# Mutating a minibinder against an Ideonella TlpA family protein disulfide reductase

Target sequence: MTPNRRNWLTGAVVAGAAGLAGGWWWRGRTTAGSPPDEAALLSRLRSQAWPAPPGRPALAPAQWQERPLLVNFWATWCPPCVHELPALDAAAVRWPRVQVLGLALDGAEAVARFLDKTPVHYPVGVLGVGGLPMLQPLGNPNGGLPFSLLLSSRNEVLWRKLGATTPEELAQWLPRA

Starting binder, 78 residues: SRRERRRREVEREFERILRDQERSGGDPDRFLREYDRLFGRYGYRLSRLFAELFDRYRRRLRRLGLDDADEFREFLRQ

Predicted starting complex, target first:
């Protein structure tokens, strides 16, 4: 539990994209009504050891602290998310200076079963569905998937993509990170 | 409200396409096409609801071989 507790997040519901049912519970954080700012969330994306799916190695964020980071928010129940994974995997192999990190808004078992049949070369962490409110302060007011952020080695946002990435976009952005 | 109407419509449609697939017992392509359409219309706005529907109907989807996103990957490659 972070030392701060967040009240309701309404942005995704107001924007009409996220299925928030008028109530949203955080992991016991308490704040004077303020959501986490972007800088704090970007720091968490880089440094937090998100739970790995069962049967996968634990995430090792120390290995990418000094690297550009492409964070892809996805889920197995999201068809365009699933469609883009081969391009993301190919990109992770082609431009290894950029660390790709998949963060699944899904159950750990569902993610593990998916990856058993469709492996990727990059680490995947499990946020669970409860991570959807994190997307709003990261520049995704609807909480829609897929959503990707490319961060420089200094944690500056170089690119935000609402919706599926394409091989052309990945080739444009990743070599310049 | 509009949000409530959209939510109920998604729930009804998801249940309908699931029930249709259970009755037919055939190729899952029809379910996948219908689901892809439903997600395309509402998924960006109601992502949490789709997550809840997959969790709620997990056993039934598993019986049909549809709880695994690999079927979506194969379908989308068409």

All structures and binding effects here are computed predictions, not measurements.

## p.Tyr35Gln/p.Leu76Ile

Binder Tyr35 hydrogen-bonds to the backbone of target Trp77, and both it and binder Leu76 rest on target Pro79. The predicted consequence of changing both is impaired binding. No reliable pose emerges. Losing an aromatic ring against the proline could be responsible, but neither mutation is tested alone.

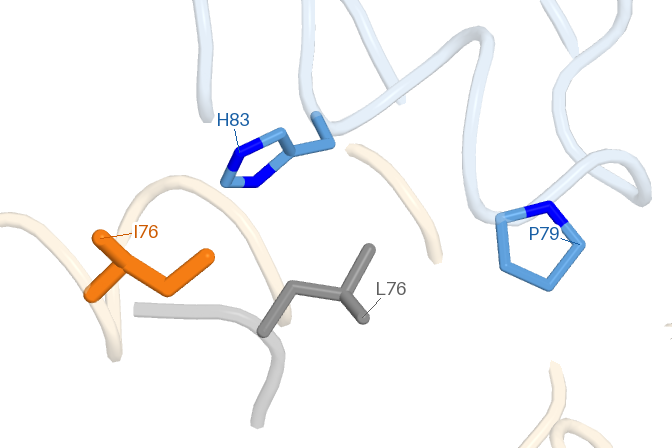
The p.Leu76Ile change overlaid on the earlier pose near target Pro79 and His83, with the old side chain gray, the new one orange and target residues blue. The close-ups each come from a single predicted structure, whose polar contacts are dashed; some don't hold up in repeat predictions, and the text doesn't count them.

## p.Ser47Arg/p.Leu49Trp

In the binder's third helix, Ser47 lies against target Trp77, while Leu49 makes no lasting contact. The pair is predicted to reduce affinity. Its placement is uncertain, and arginine may be too long for the space serine fills.

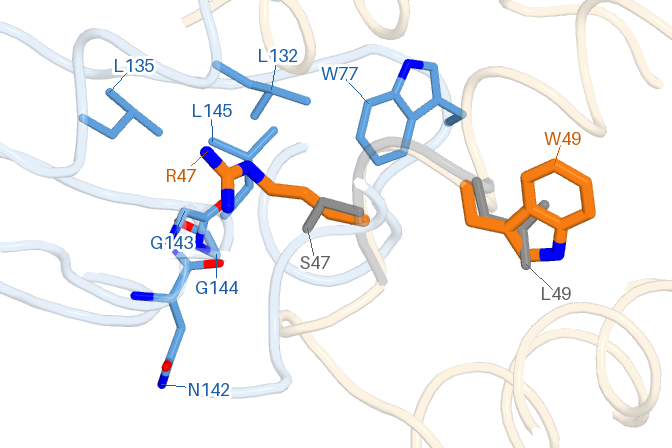
Both p.Ser47Arg and p.Leu49Trp on the earlier pose, with target Trp77, Leu132 and Asn142 to Leu145.

## p.Leu49Ser/p.Phe72Tyr

Binder Leu49 has no steady target partner, and Phe72 only grazes target Thr76 and Pro79. Predicted affinity worsens. With no dependable pose, the two effects cannot be separated, and the starting binder remains the current lead.

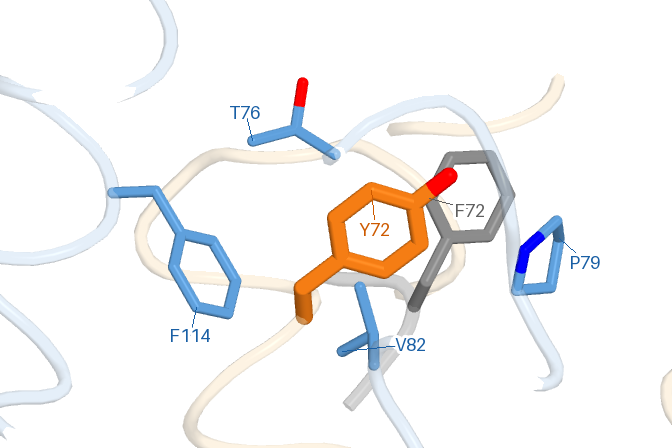
The p.Phe72Tyr site with target Thr76, Pro79, Val82 and Phe114.

## p.Arg3Tyr

Arg3, in the binder's first helix, makes no consistent target contact. Tyrosine here yields a looser binder in the model. The complex is poorly defined, and the contacts offer no explanation.

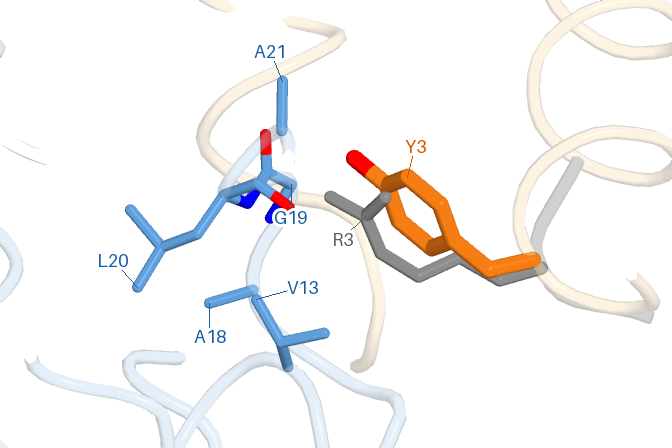
The p.Arg3Tyr change on the earlier pose, near target Val13 and Ala18 to Ala21.

## p.Tyr35Trp/p.Leu46Phe/p.Asp70Asn

Binder Tyr35 engages target Trp77 and Pro79, loop residue Leu46 has no regular partner, and Asp70 leans on target Lys117. With these mutations in place, predicted binding is weaker than for the current lead. No convincing pose forms. Extra bulk at 35 and lost charge at 70 are both plausible causes.

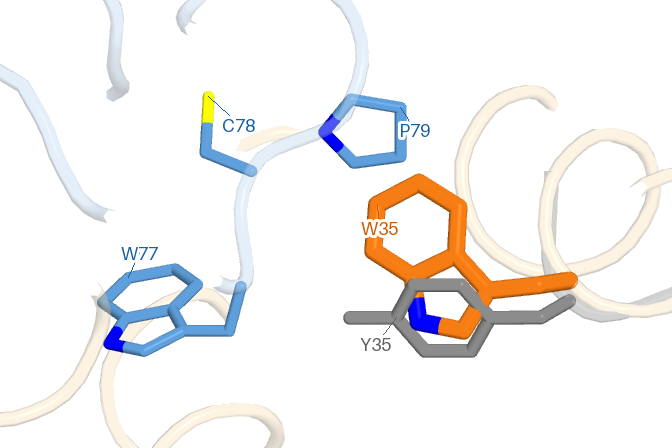
The p.Tyr35Trp change on the earlier pose, beside target Trp77, Cys78 and Pro79.

## p.Phe39Tyr

Phe39, in the binder's second helix, covers target Trp77, Cys78, Pro79 and Pro80. Adding a hydroxyl enhances predicted binding, and this variant becomes the current lead.

Tyr39 keeps that packing and hydrogen-bonds to the backbone of target Leu145. The pose shifts, bringing binder Tyr44 onto target Leu145 and Pro146 and letting binder Ser47 hydrogen-bond to the target's Gly143 backbone. The hydroxyl probably ties two stretches of the target to one side chain without sacrificing the ring.

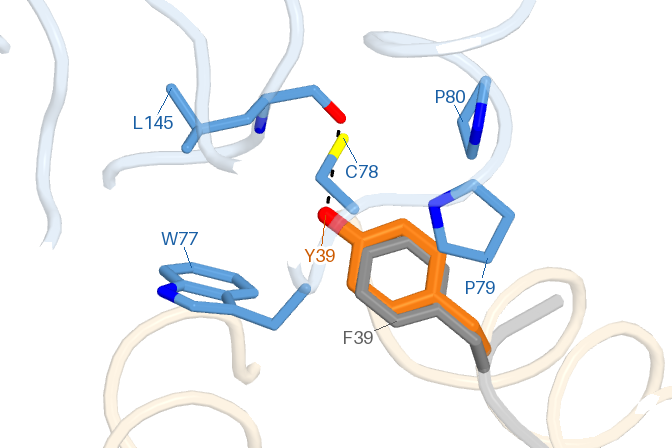
The p.Phe39Tyr site with target Trp77 to Pro80 and Leu145.

## p.Tyr39Phe/p.Tyr44Phe/p.Asp68Arg

Binder Tyr39 holds the bond to target Leu145, Tyr44 contacts target Gly144, Leu145, Pro146 and Gly163, and Asp68 now has no steady partner. This combination is predicted to reduce affinity sharply. No reliable pose remains. Undoing the Tyr39 hydrogen bond likely contributes, though the other mutations may too.

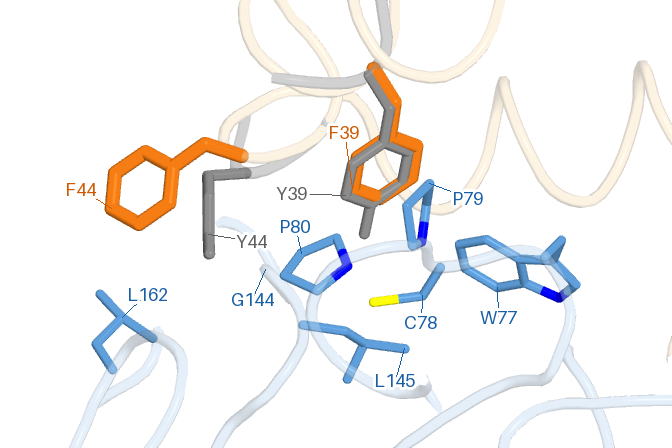
Both p.Tyr39Phe and p.Tyr44Phe on the earlier pose, with target Trp77 to Pro80, Gly144 and Leu145.

## p.Phe50Trp

Binder Phe50 sits against target Trp77. On swapping it for tryptophan, computed affinity worsens greatly. The model cannot place the binder with confidence, perhaps because the larger ring system does not fit beside the target's own.

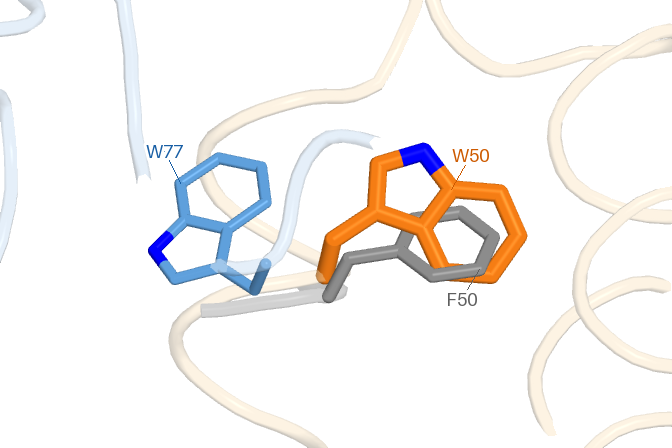
The p.Phe50Trp site beside target Trp77.

## p.Asp68Pro/p.Phe72Tyr/p.Phe75Ile

In the binder's fourth helix, Phe72 touches target Trp77, while Asp68 and Phe75 lack steady contacts. These mutations yield a tighter predicted binder, and all three carry forward.

In a shifted pose, Pro68 meets target Thr76, Tyr72 meets target Pro79, and Ile75 still has no regular partner. Binder Arg58 gains a salt bridge to target Asp106, although it and binder Arg62 approach the like-charged target Arg113. Some packing is lost, including binder Ser47 on target Trp77. Proline often suits the start of a helix and may steady this one, but no mutation is isolated, and p.Phe72Tyr earlier appeared in a losing pair.

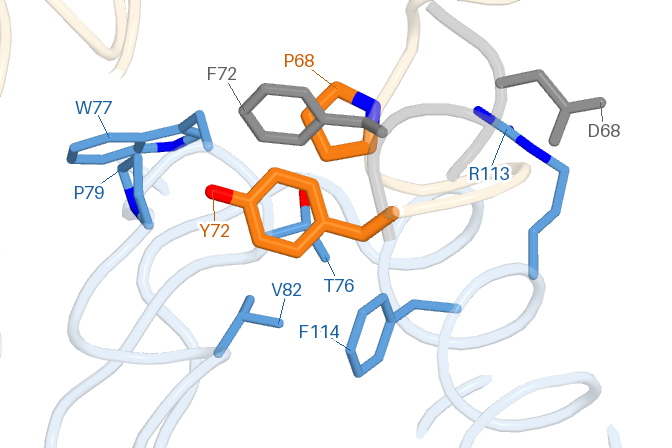
The p.Asp68Pro and p.Phe72Tyr sites with target Thr76, Trp77, Pro79 and Arg113.

## p.Gly40Ala

Gly40, in the binder's second helix, has no lasting target contact. With alanine in place, predicted binding is much weaker than for the current lead. Ala40 makes no steady contact either, so the interface does not explain the drop.

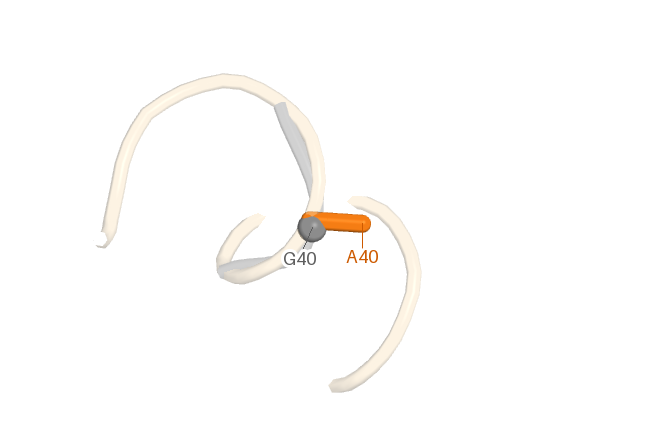
The p.Gly40Ala site, with no target residue close enough to draw.

## p.Tyr44Asp

Binder Tyr44 rests on target Gly144. What follows from aspartate is a predicted impairment. Asp44 only brushes target Asn142 and Gly144, suggesting that a short, charged side chain covers this loop less well than a broad ring.

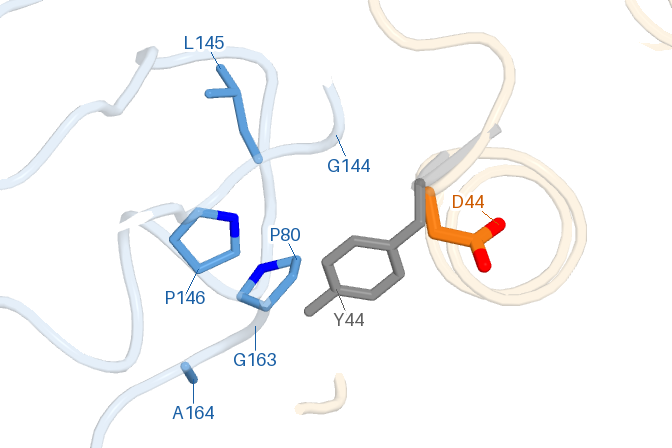
The p.Tyr44Asp site with target Pro80, Gly144 to Pro146 and Gly163.

## p.Phe50Met

Here binder Phe50, still against target Trp77, becomes methionine. The mutation is predicted to be strongly affinity-reducing, and no dependable pose results. Since both a larger aromatic and a flexible chain fare badly, this spot seems to need phenylalanine's particular shape.

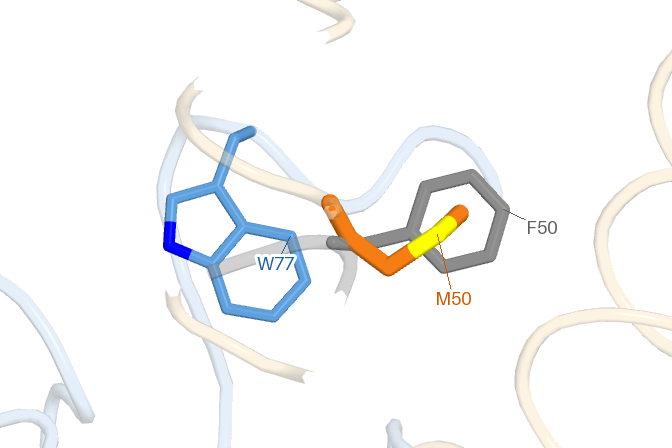
The p.Phe50Met site beside target Trp77.

## p.Tyr35Trp/p.Asp70Ser

Binder Tyr35 still engages target Trp77 and Pro79. Binder Asp70 now forms a salt bridge with target Arg113, and its backbone hydrogen-bonds to target Lys117. Predicted affinity worsens markedly with the pair. The pose is unresolved, and either a crowded ring at 35 or the missing carboxylate could be responsible.

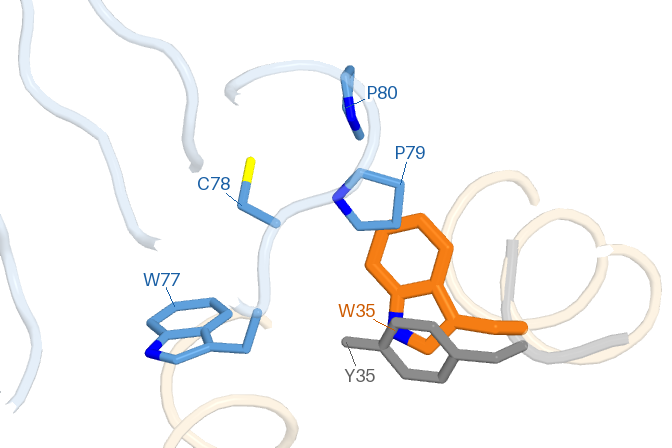
The p.Tyr35Trp change on the earlier pose, with target Trp77 to Pro80.

## p.Asp70Ala

This variant changes only binder Asp70, the partner of target Arg113 and Lys117. It yields a far looser binder in the model, without a trustworthy pose. Alanine cannot form the salt bridge, and the asparagine and serine variants also lost ground, so negative charge probably matters here.

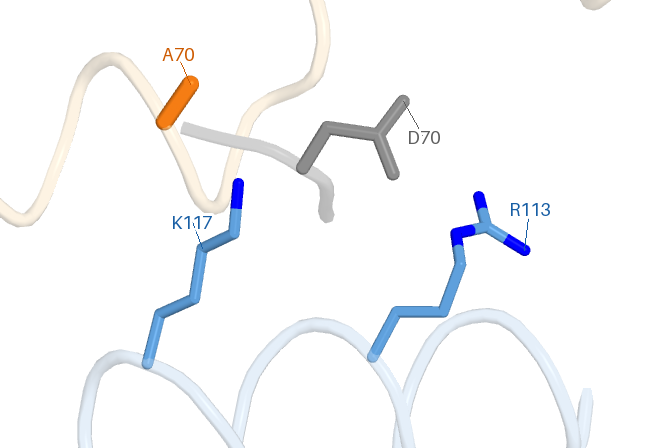
The p.Asp70Ala change on the earlier pose, with target Arg113 and Lys117.

## p.Asp36Thr

Binder Asp36 only skims target Pro79. With threonine in place, predicted binding is stronger, making this the current lead. Thr36 settles onto Pro79, and neighboring binder Tyr35 gains packing on target Trp77. An uncharged side chain bearing a methyl group plausibly suits the proline ring better than a carboxylate does.

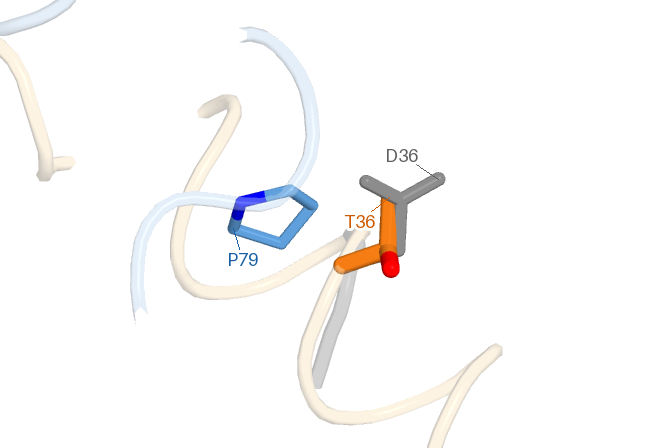
The p.Asp36Thr site beside target Pro79.

## p.Thr36Asp/p.Phe54Ile/p.Ala69Leu

Binder Thr36 contacts target Pro79, Phe54 contacts target Trp77, and Ala69 nestles against target Thr76 and Ala110. The predicted consequence of changing all three is severe impairment.

Asp36 still reaches Pro79, but Ile54 hardly meets Trp77 and Leu69 has no steady partner. The pose moves, and although binder Ser47 regains Trp77, hydrogen bonds from binder Ser47 to target Gly143 and binder Arg58 to target Thr76 disappear. Restored charge, a lost ring and added bulk may each contribute.

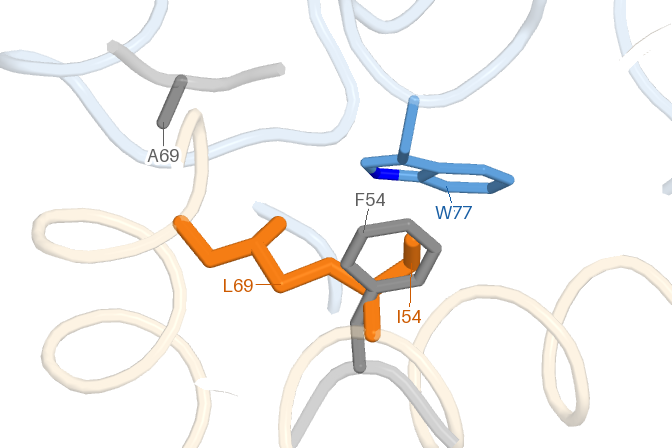
The p.Phe54Ile and p.Ala69Leu sites with target Trp77, the old binder laid onto the new pose.

## p.Ser47Thr/p.Phe54His

Binder Ser47 hydrogen-bonds to the backbone of target Gly143, and Phe54 lies on target Trp77. The pair is predicted to enhance affinity and joins the current lead.

Thr47 packs against target Trp77, Leu132 and Leu145, while His54 keeps a ring on Trp77. Binder Pro68 picks up target Thr76 and Trp77, and Ala69 picks up target Arg113. Meanwhile, binder Arg58 loses its bonds to target Thr76 and Asp106, and Tyr35 loses its packing on Trp77. Threonine's extra methyl may fill a small hydrophobic hollow, though histidine's share is unknown.

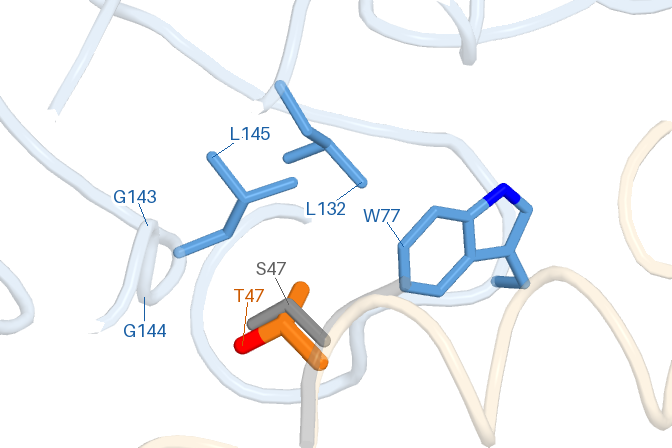
The p.Ser47Thr site with target Trp77, Leu132 and Gly143 to Leu145.

## p.Ser24Arg/p.Gly40Ala/p.Glu71Trp

None of binder Ser24, Gly40 and Glu71 contacts the target steadily. Predicted affinity is maintained, and the current lead stays.

Arg24 and Ala40 find no partners, while Trp71 reaches target Trp77. Binder Tyr72 leaves Trp77 for target Phe114 and Lys117, so gains and losses may cancel. Ala40 was costly alone in an earlier lead, so its effect appears to depend on context.

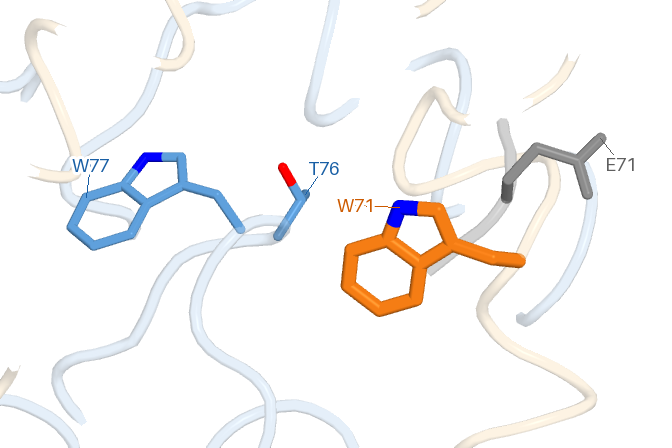
The p.Glu71Trp site with target Thr76 and Trp77.

## The overall best design

The best design carries p.Asp36Thr/p.Phe39Tyr/p.Ser47Thr/p.Phe54His/p.Asp68Pro/p.Phe72Tyr/p.Phe75Ile. It is predicted to bind far better than the starting binder, with a confidently modelled interface.

Final sequence: SRRERRRREVEREFERILRDQERSGGDPDRFLREYTRLYGRYGYRLTRLFAELHDRYRRRLRRLGLDPADEYREILRQ

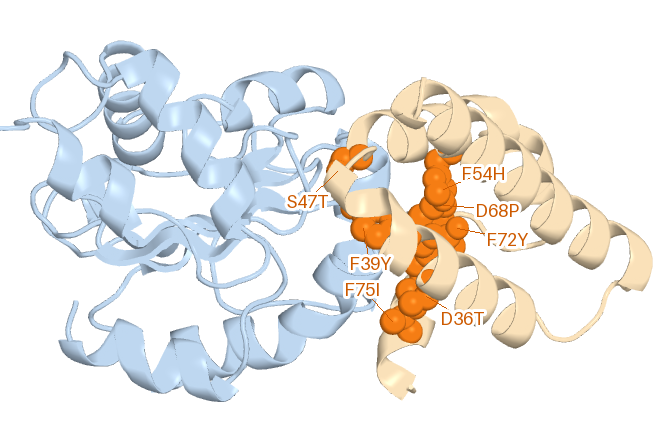
The final complex, with the target pale blue, the binder pale orange and side chains that differ from the start as orange spheres.

## What this target wants

The predictions favor surrounding target Trp77 with closely fitting side chains: phenylalanine at binder position 50, a ring at 54, and small residues such as Thr47 and Ala51, with Pro68 and Tyr72 alongside. Target Pro79 is covered by binder Tyr35, Thr36, Tyr39 and Ile75. The best-supported gains, each made alone, are uncharged threonine at 36 and tyrosine at 39, whose hydroxyl reaches the target's Leu145 backbone.

At the edges, the models favor tyrosine at binder position 44 over target Gly144 and Leu145, and aspartate at 70 facing target Arg113 and Lys117.

They disfavor tryptophan or methionine at binder position 50, aspartate at 36 or 44, and removing the charge at 70. Replacing Tyr35, putting arginine at 47 and enlarging Ala69 also look risky, though these appear only in combinations. Even positions without target contacts, such as binder 3 and 40, can lower predicted binding when changed.